User: A phenylalanine sits on a helix of my target, a cyclophilin TM1367-like domain-containing protein, at the site chosen for a 66-residue minibinder.

Target: MLMRSLSRIPIRVEFERVGEYQGEFVRFYAPITVQQLLKLLPIEGAAARWDYAIYFQIDLRRGAEREVKQVKAGDILYWPPSQYLVIAYKDAIPPAQMVKVGRLKGDLSKLQNLRPGARVRITKLE

Starting binder: GVYRVKIWVDVKKYPYFAINAELYGAEVKREGDIVIAVMDLPEEDIEDAKALIKDYGAKSEIKRIQ

The two are predicted to dock like this:
């Protein structure tokens, strides 16, 4: 018998020409921000890369609900200053105001090869 | 297993905790300056719940109920 998590919301993340990953938004990390992200699904954008993550702009204006001081590979984060959704493929020390909102599963090393402007699409799994 | 998680939070320190707890799906009661949140969680959520409790510095109880 499966018990549904109150906190973990399963998602699918598709990266153009790289593939599909499963992950989750996690309400415990930032419940208000996660609730707003759920209302925005499906989320799409054209990605760019930092040295440790891909990012793209989303239509969410919200302050830093719970700042984190470290990013781990697999983290899904929201960065208020530029309204970026951020998906990390390496561990790093982030800029201020970075908010963790979820995690992506699997081997993320291929994200280092994502072409500039590649489409990213996030949908809720039922 | 399934665990019952109970959290006591001082609203003077965290005035938005009750709203957050309702978003988690917890049962919430307020007694003066203390908000009490109760939720039943699968084992896979327990490490996330412990991290949340640590971030609030909150009194808590975690009991296995199944």
């Amino acid at each position: 018998m499966l018990m549904r998590s109150l906190s973990r919301i399963p998602i699918r993340v598709e990266f153009e020409r790289v593939g599909e990953y499963q992950g989750e938004f996690v309400r415990f990390y930032a419940p208000i921000t996660v609730q707003q992200l759920l209302k925005l699904l499906p989320i799409e954008g054209a990605a760019a890369r930092w040295d440790y993550a891909i990012y793209f702009q989303i239509d969410l204006r919200r302050g830093a609900e719970r700042e984190v001081k470290q990013v781990k590979a697999g983290d899904i984060l929201y960065w208020p200053p530029s309204q970026y959704l951020v998906i990390a493929y390496k561990d790093a020390i982030p800029p201020a105001q970075m908010v963790k909102v979820g995690r992506l599963k699997g081997d993320l090393s291929k994200l280092q090869n994502l072409r500039p402007g590649a489409r990213v699409r996030i949908t809720k799994l039922e | 297993g399934v665990y019952r998680v109970k959290i006591w939070v001082d609203v003077k320190k965290y005035p938005y905790f009750a709203i957050n707890a309702e978003l988690y799906g917890a049962e919430v009661k307020r007694e003066g300056d203390i908000v009490i949140a109760v939720m039943d969680l699968p084992e896979e959520d327990i490490e996330d719940a412990k991290a949340l409790i640590k971030d609030y510095g909150a009194k808590s109880e975690i009991k296995r109920i199944q």

How does the binder meet that residue?

Expert: Binder Y24, M39, L41, D48 and L52 surround it, at target position F28. Nearby, binder P42 rests on target M3 and S5, binder D45 hydrogen-bonds to S5, and binder D55 forms a salt bridge with target R66. All structures here, and all verdicts on binding, are computed rather than measured. Each mutant is built on the best binder so far, the parent, and compared with it.

User: Binder Y24 touches target R27, F28 and P31, while E44 grazes target R8 and L52 meets F28. Is Y24F + E44Q + L52S a gain, a loss or neutral for binding?

Expert: A predicted loss. F24 trades target P31 for L6 and S7, and Q44 gains a backbone hydrogen bond with R8, but S52 hardly reaches F28. Uncovering that ring may be the cost, though no substitution is isolated.

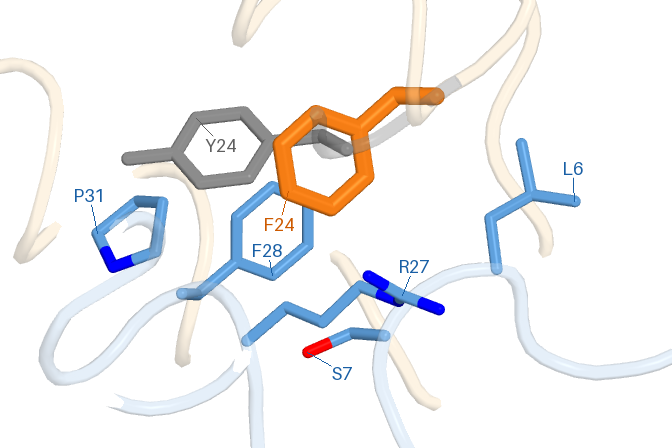
Binder Y24F with target L6, S7, R27, F28 and P31, showing the old side chain in gray, the new in orange and target residues in blue. Each close-up shows one of several predicted models, with close polar atoms joined by dashes; the text follows the consensus of the predictions, so the two can differ.

User: Binder V2 rests on target M3, and A49 brushes target F28. Is V2L + A49G likely to be harmful?

Expert: Yes, it is predicted to be very harmful. No reliable bound arrangement emerges, so contacts cannot explain it. Glycine may destabilize the binder's second helix.

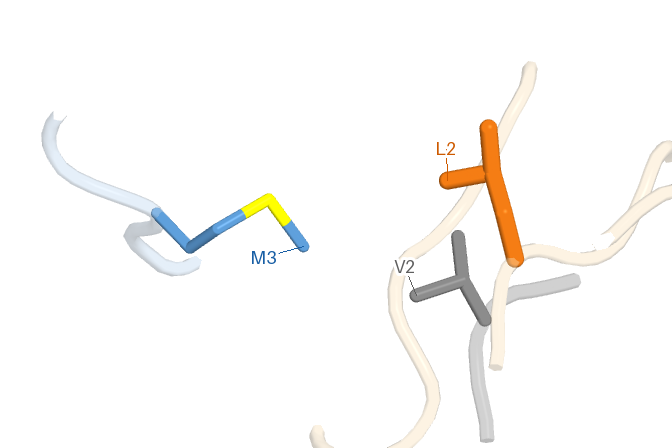
Binder V2L beside target M3.

User: With binder V2 still on target M3, and Y24 on target R27, F28 and P31, would V2A + Y24Q be a step backward?

Expert: No, a predicted step forward, and this becomes the parent. A2 only grazes M3 and Q24 keeps just R27. Elsewhere, binder Y16 gains target I32, E44 gains target S5, and D45 hydrogen-bonds to the backbone of target L6. Smaller side chains may let the binder settle differently.

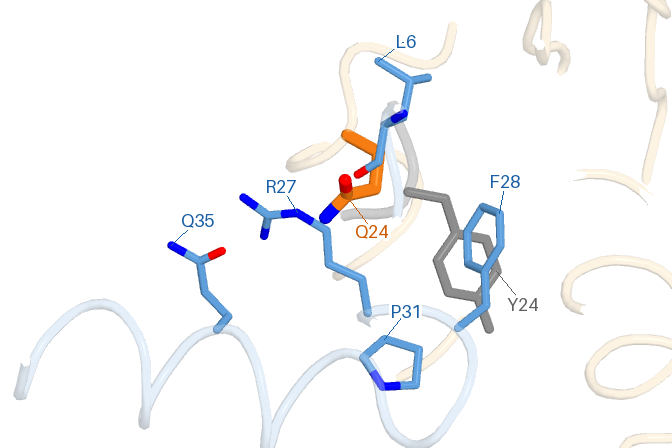
Binder Y24Q with target L6, R27, F28, P31 and Q35.

User: Binder E44 now touches target S5, A49 touches target F28, and L52 spans target F28, P31 and R66. Is E44I + A49E + L52M better, worse or the same as the parent?

Expert: Far worse in the prediction, with no trustworthy complex. One suspect is A49E, which puts a larger, charged group where a methyl meets an aromatic ring.

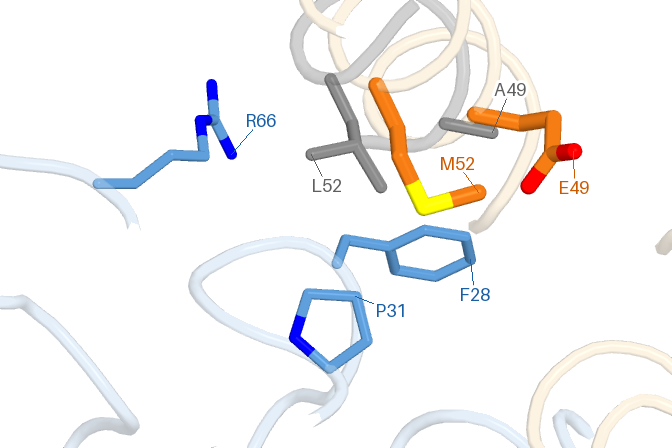
Binder L52M and A49E with target F28, P31 and R66.

User: A49E + L52V changes those same two neighbors of target F28. Is its effect on affinity enhancing, neutral or detrimental?

Expert: Strongly detrimental, as computed, and again the binder cannot be placed reliably. Both mutants share A49E, which suggests that burying a carboxylate here is costly, although both also replace L52.

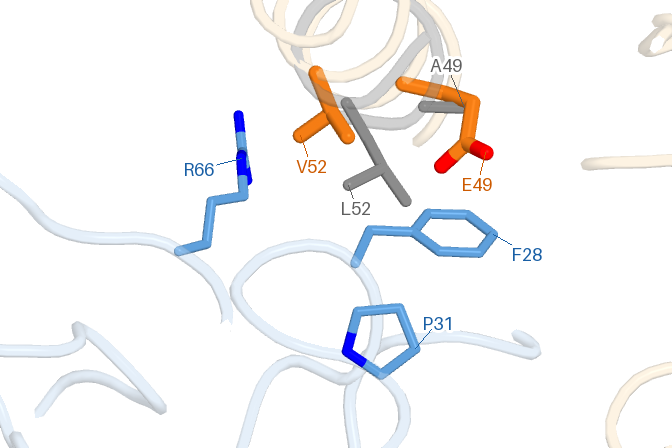
Binder L52V and A49E, overlaid on the parent's pose, with target F28, P31 and R66.

User: Binder D40 lies against target M3, L41 meets target F28, and Y56 skims target P31 and E65. Is binding gained or reduced with D40F + L41W + Y56K?

Expert: Predicted binding is greatly reduced, leaving no dependable contacts to inspect. Tryptophan might be too bulky between the binder's third strand and F28, but either other substitution could contribute.

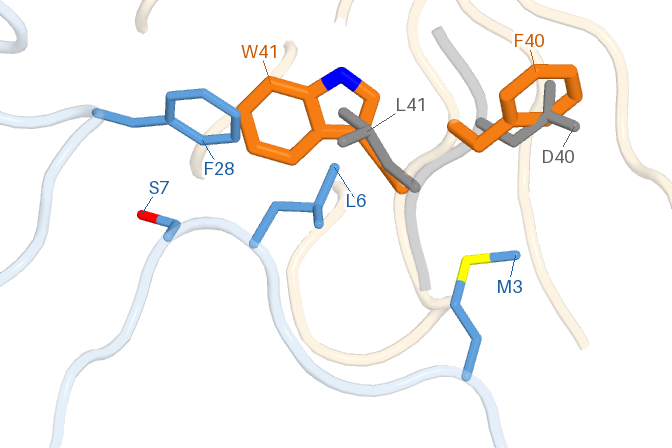
Binder L41W and D40F, overlaid on the parent's pose, with target M3, L6, S7 and F28.

User: Binder N20 contacts target P31, and P42 contacts target M3 and S5. Label N20Q + P42L as gain, loss or neutral.

Expert: A large predicted loss, without a convincing bound structure. Proline restricts the backbone, so replacing it may loosen the part of the binder facing the target's N-terminal loop. The effect of N20Q cannot be separated out.

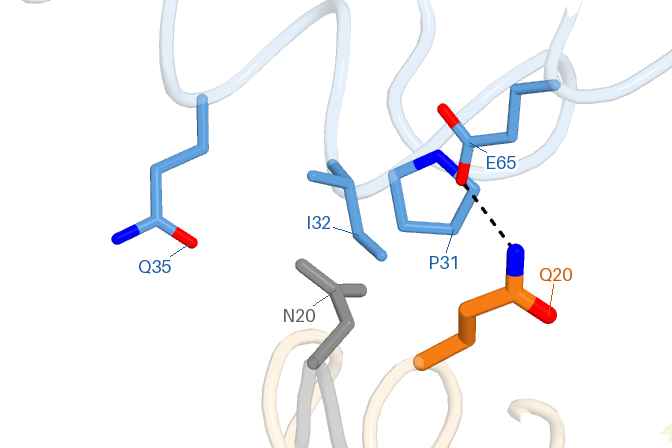
Binder N20Q with target P31, I32, Q35 and E65.

User: Binder A51 has a backbone hydrogen bond with target R66, and D55 pairs with that arginine's charge. Is A51E + D55Y likely to hurt binding?

Expert: Yes, the expected harm is severe, and the binder's placement becomes uncertain. Tyrosine cannot keep the salt bridge, and glutamate adds bulk and charge near R66, but nothing here shows which matters.

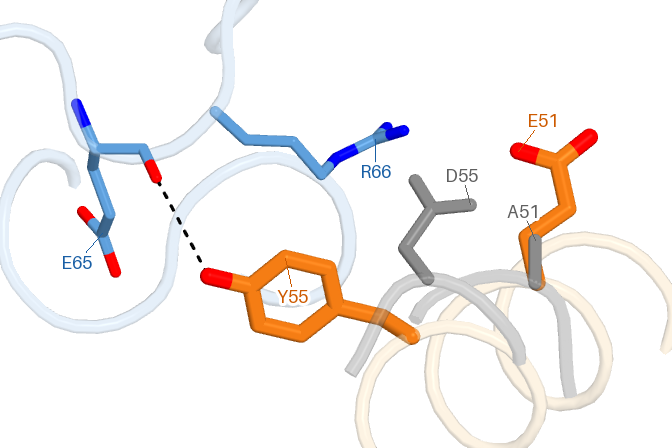
Binder D55Y and A51E with target E65 and R66.

User: Binder Q24 touches target R27, L52 covers target F28, P31 and R66, and Y56 just reaches target P31 and E65. Would Q24F + L52Q + Y56E set the binder back?

Expert: Yes, modelled binding worsens sharply. Yet F24 touches target S7, R27, F28 and P31, Q52 hydrogen-bonds to R66, and E56 forms a salt bridge with it. These contacts do not explain the drop. Possibly the new polar pairs cannot repay the loss of leucine against F28 and P31.

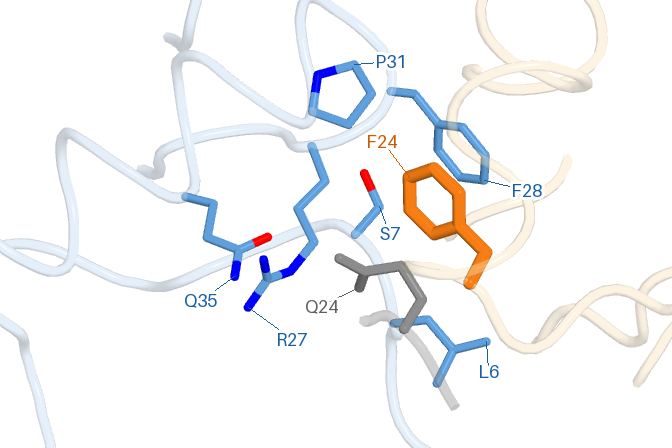
Binder Q24F with target L6, S7, R27, F28, P31 and Q35.

User: Binder M39 makes only glancing contact with target F28. Is M39Q better, worse or the same as the parent?

Expert: Far worse by prediction, with no credible complex. So faint a contact hardly accounts for that. Methionine may instead support the binder's own hydrophobic core, where a polar amide would fit poorly.

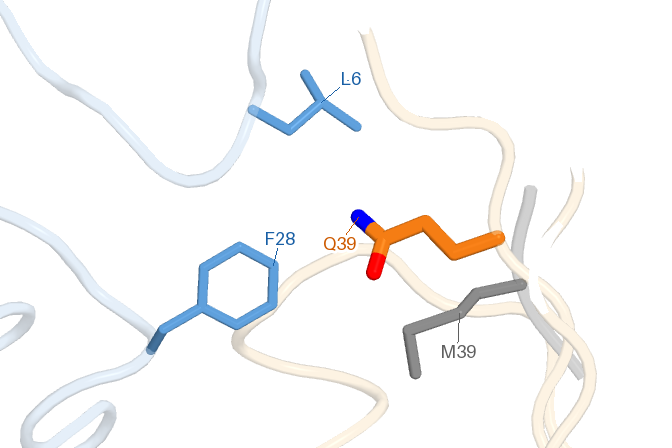
Binder M39Q with target L6 and F28.

User: Binder Q24 leans on target R27, and Q24Y restores the starting residue. Classify its effect on affinity as enhancing, neutral or detrimental.

Expert: Detrimental, as modelled. Y24 regains target F28 and P31, but binder Y16 leaves target I32, D45 leaves F28, and D48 loses its salt bridge to target R8. Glutamine is thus preferred in this parent, perhaps because the ring, among these neighbors, shifts the binder away from other contacts.

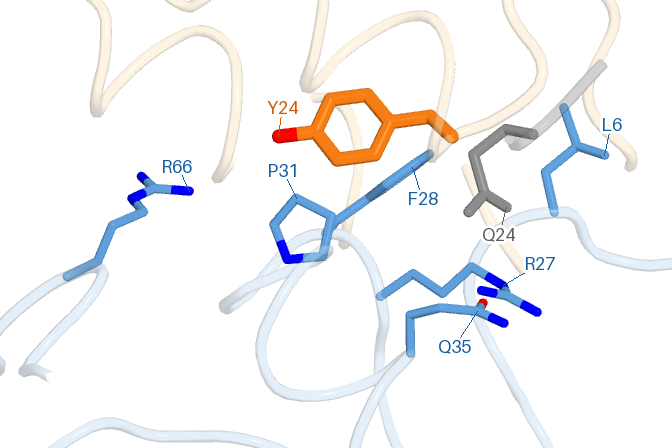
Binder Q24Y with target L6, R27, F28, P31, Q35 and R66.

User: Starting again from binder Q24 on target R27 and P42 on target M3 and S5, is binding gained or reduced with Q24G + P42H?

Expert: Heavily reduced, the prediction says, and no clear binding mode remains. Both mutants that replace P42 fare badly, which hints that proline matters, though glycine could also weaken the first helix.

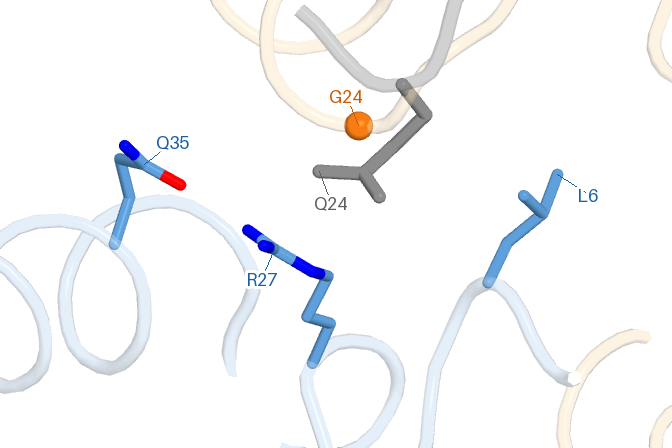
Binder Q24G, overlaid on the parent's pose, with target L6, R27 and Q35.

User: Binder P15, in the first helix, has no consistent contact with the target. Does P15K count as gain, loss or neutral?

Expert: A large predicted gain, so it joins V2A + Y24Q in the parent. K15 touches target I32, binder I19 gains target I32 and Q35, and binder Y16 reaches target E65. Binder N20 loses target P31, and D45 loses its bond to target L6. Removing proline may let the helix form and seat better. Lysine makes no salt bridge to the target, so its charge may be secondary.

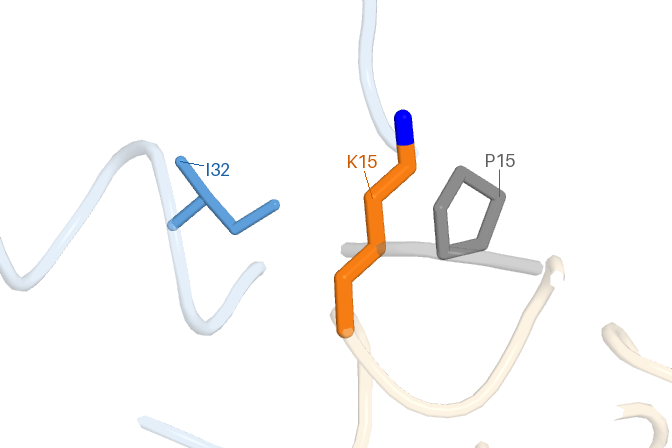
Binder P15K beside target I32.

User: Binder D45 hydrogen-bonds to target S5 and touches target F28, while D55 keeps its salt bridge to target R66. Is D45E + D55A likely to be harmful?

Expert: Yes, it is computed to be very harmful, with no well-defined complex. Glutamate's extra methylene could misalign the bond to S5, while alanine gives up the charge pair and offers R66 little surface in return.

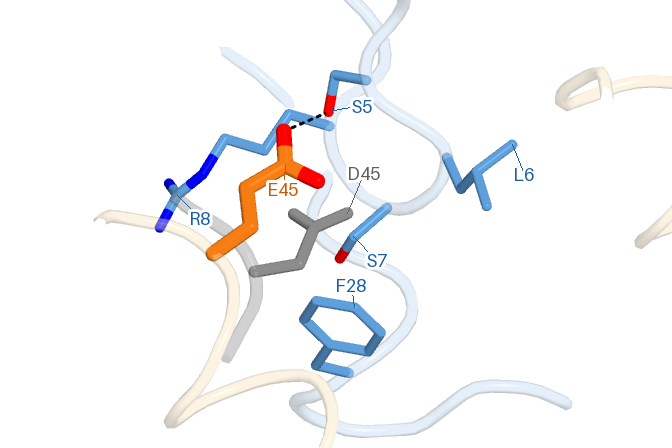
Binder D45E with target S5, L6, S7, R8 and F28.

User: Binder N20, L41 and D48 all touch target F28, and D48 also meets target Y29. Would N20I + L41Y + D48I be a step backward?

Expert: Yes, predicted binding falls steeply, and no placement is reliable. As with the L41W mutant, an aromatic at position 41 may crowd F28. Two beta-branched isoleucines might also fit their helices poorly.

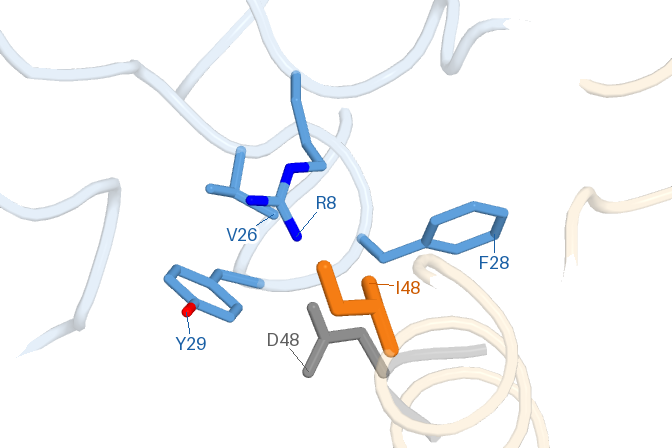
Binder D48I, overlaid on the parent's pose, with target R8, V26, F28 and Y29.

User: Binder N20 touches target F28, Q24 grazes target M3 and L6, and D55 pairs with target R66. Is N20L + Q24Y + D55Y better, worse or the same as the parent?

Expert: Better in the prediction, and all three are kept. L20 lies across target R27, F28 and P31. Y24 nestles against M3, L6 and F28 and hydrogen-bonds to the backbone of target L6 and S7. Y55 rests on R66 without the salt bridge, and binder Y56 loses contact with that arginine.

Q24Y alone is unfavorable in the earlier parent, so context seems to matter. Leucine may fill the space by P31 and steer tyrosine toward the loop, though P15K is also present now and no single substitution can take the credit.

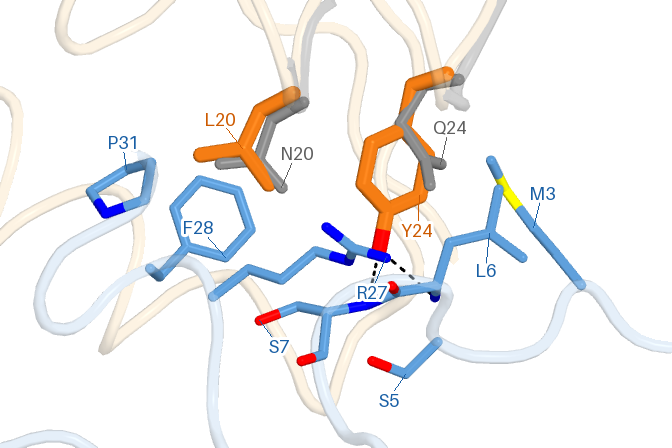
Binder N20L and Q24Y with target M3, S5, L6, S7, R27, F28 and P31.

User: Which design is best overall?

Expert: That last mutant, which is predicted to bind far better than the start, with a confidently modelled interface. It carries V2A + P15K + N20L + D55Y, with position 24 back to tyrosine.

Final binder: GAYRVKIWVDVKKYKYFAILAELYGAEVKREGDIVIAVMDLPEEDIEDAKALIKYYGAKSEIKRIQ

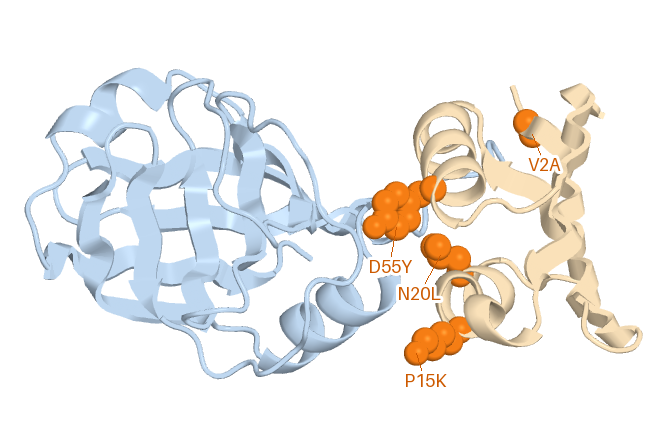
The whole final complex, with the target in pale blue, the binder in pale orange and side chains that differ from the start as orange spheres.

User: What does this target want from a binder?

Expert: The predictions favor a snug, aliphatic surround for target F28, built from binder L20, L41, A49 and L52, with L20 and L52 also covering target P31. Along the target's N-terminal loop, they favor binder P42, a short acidic D45 bonding to target S5, and, in the final setting, Y24 bonding to the backbone. Binder D48 adds a salt bridge to target R8.

On the other flank, they favor lysine over proline at binder position 15, with the hydrophobic Y16 and I19 against target I32. Target R66 accepts either aspartate or tyrosine at binder position 55, depending on the accompanying substitutions.

The clearest thing to avoid is glutamine in place of binder M39, despite its minimal contact. With less certainty, because these substitutions come in combinations, the predictions also disfavor aromatics at binder position 41, replacing P42, glycine or glutamate at 49, and polar side chains at 52.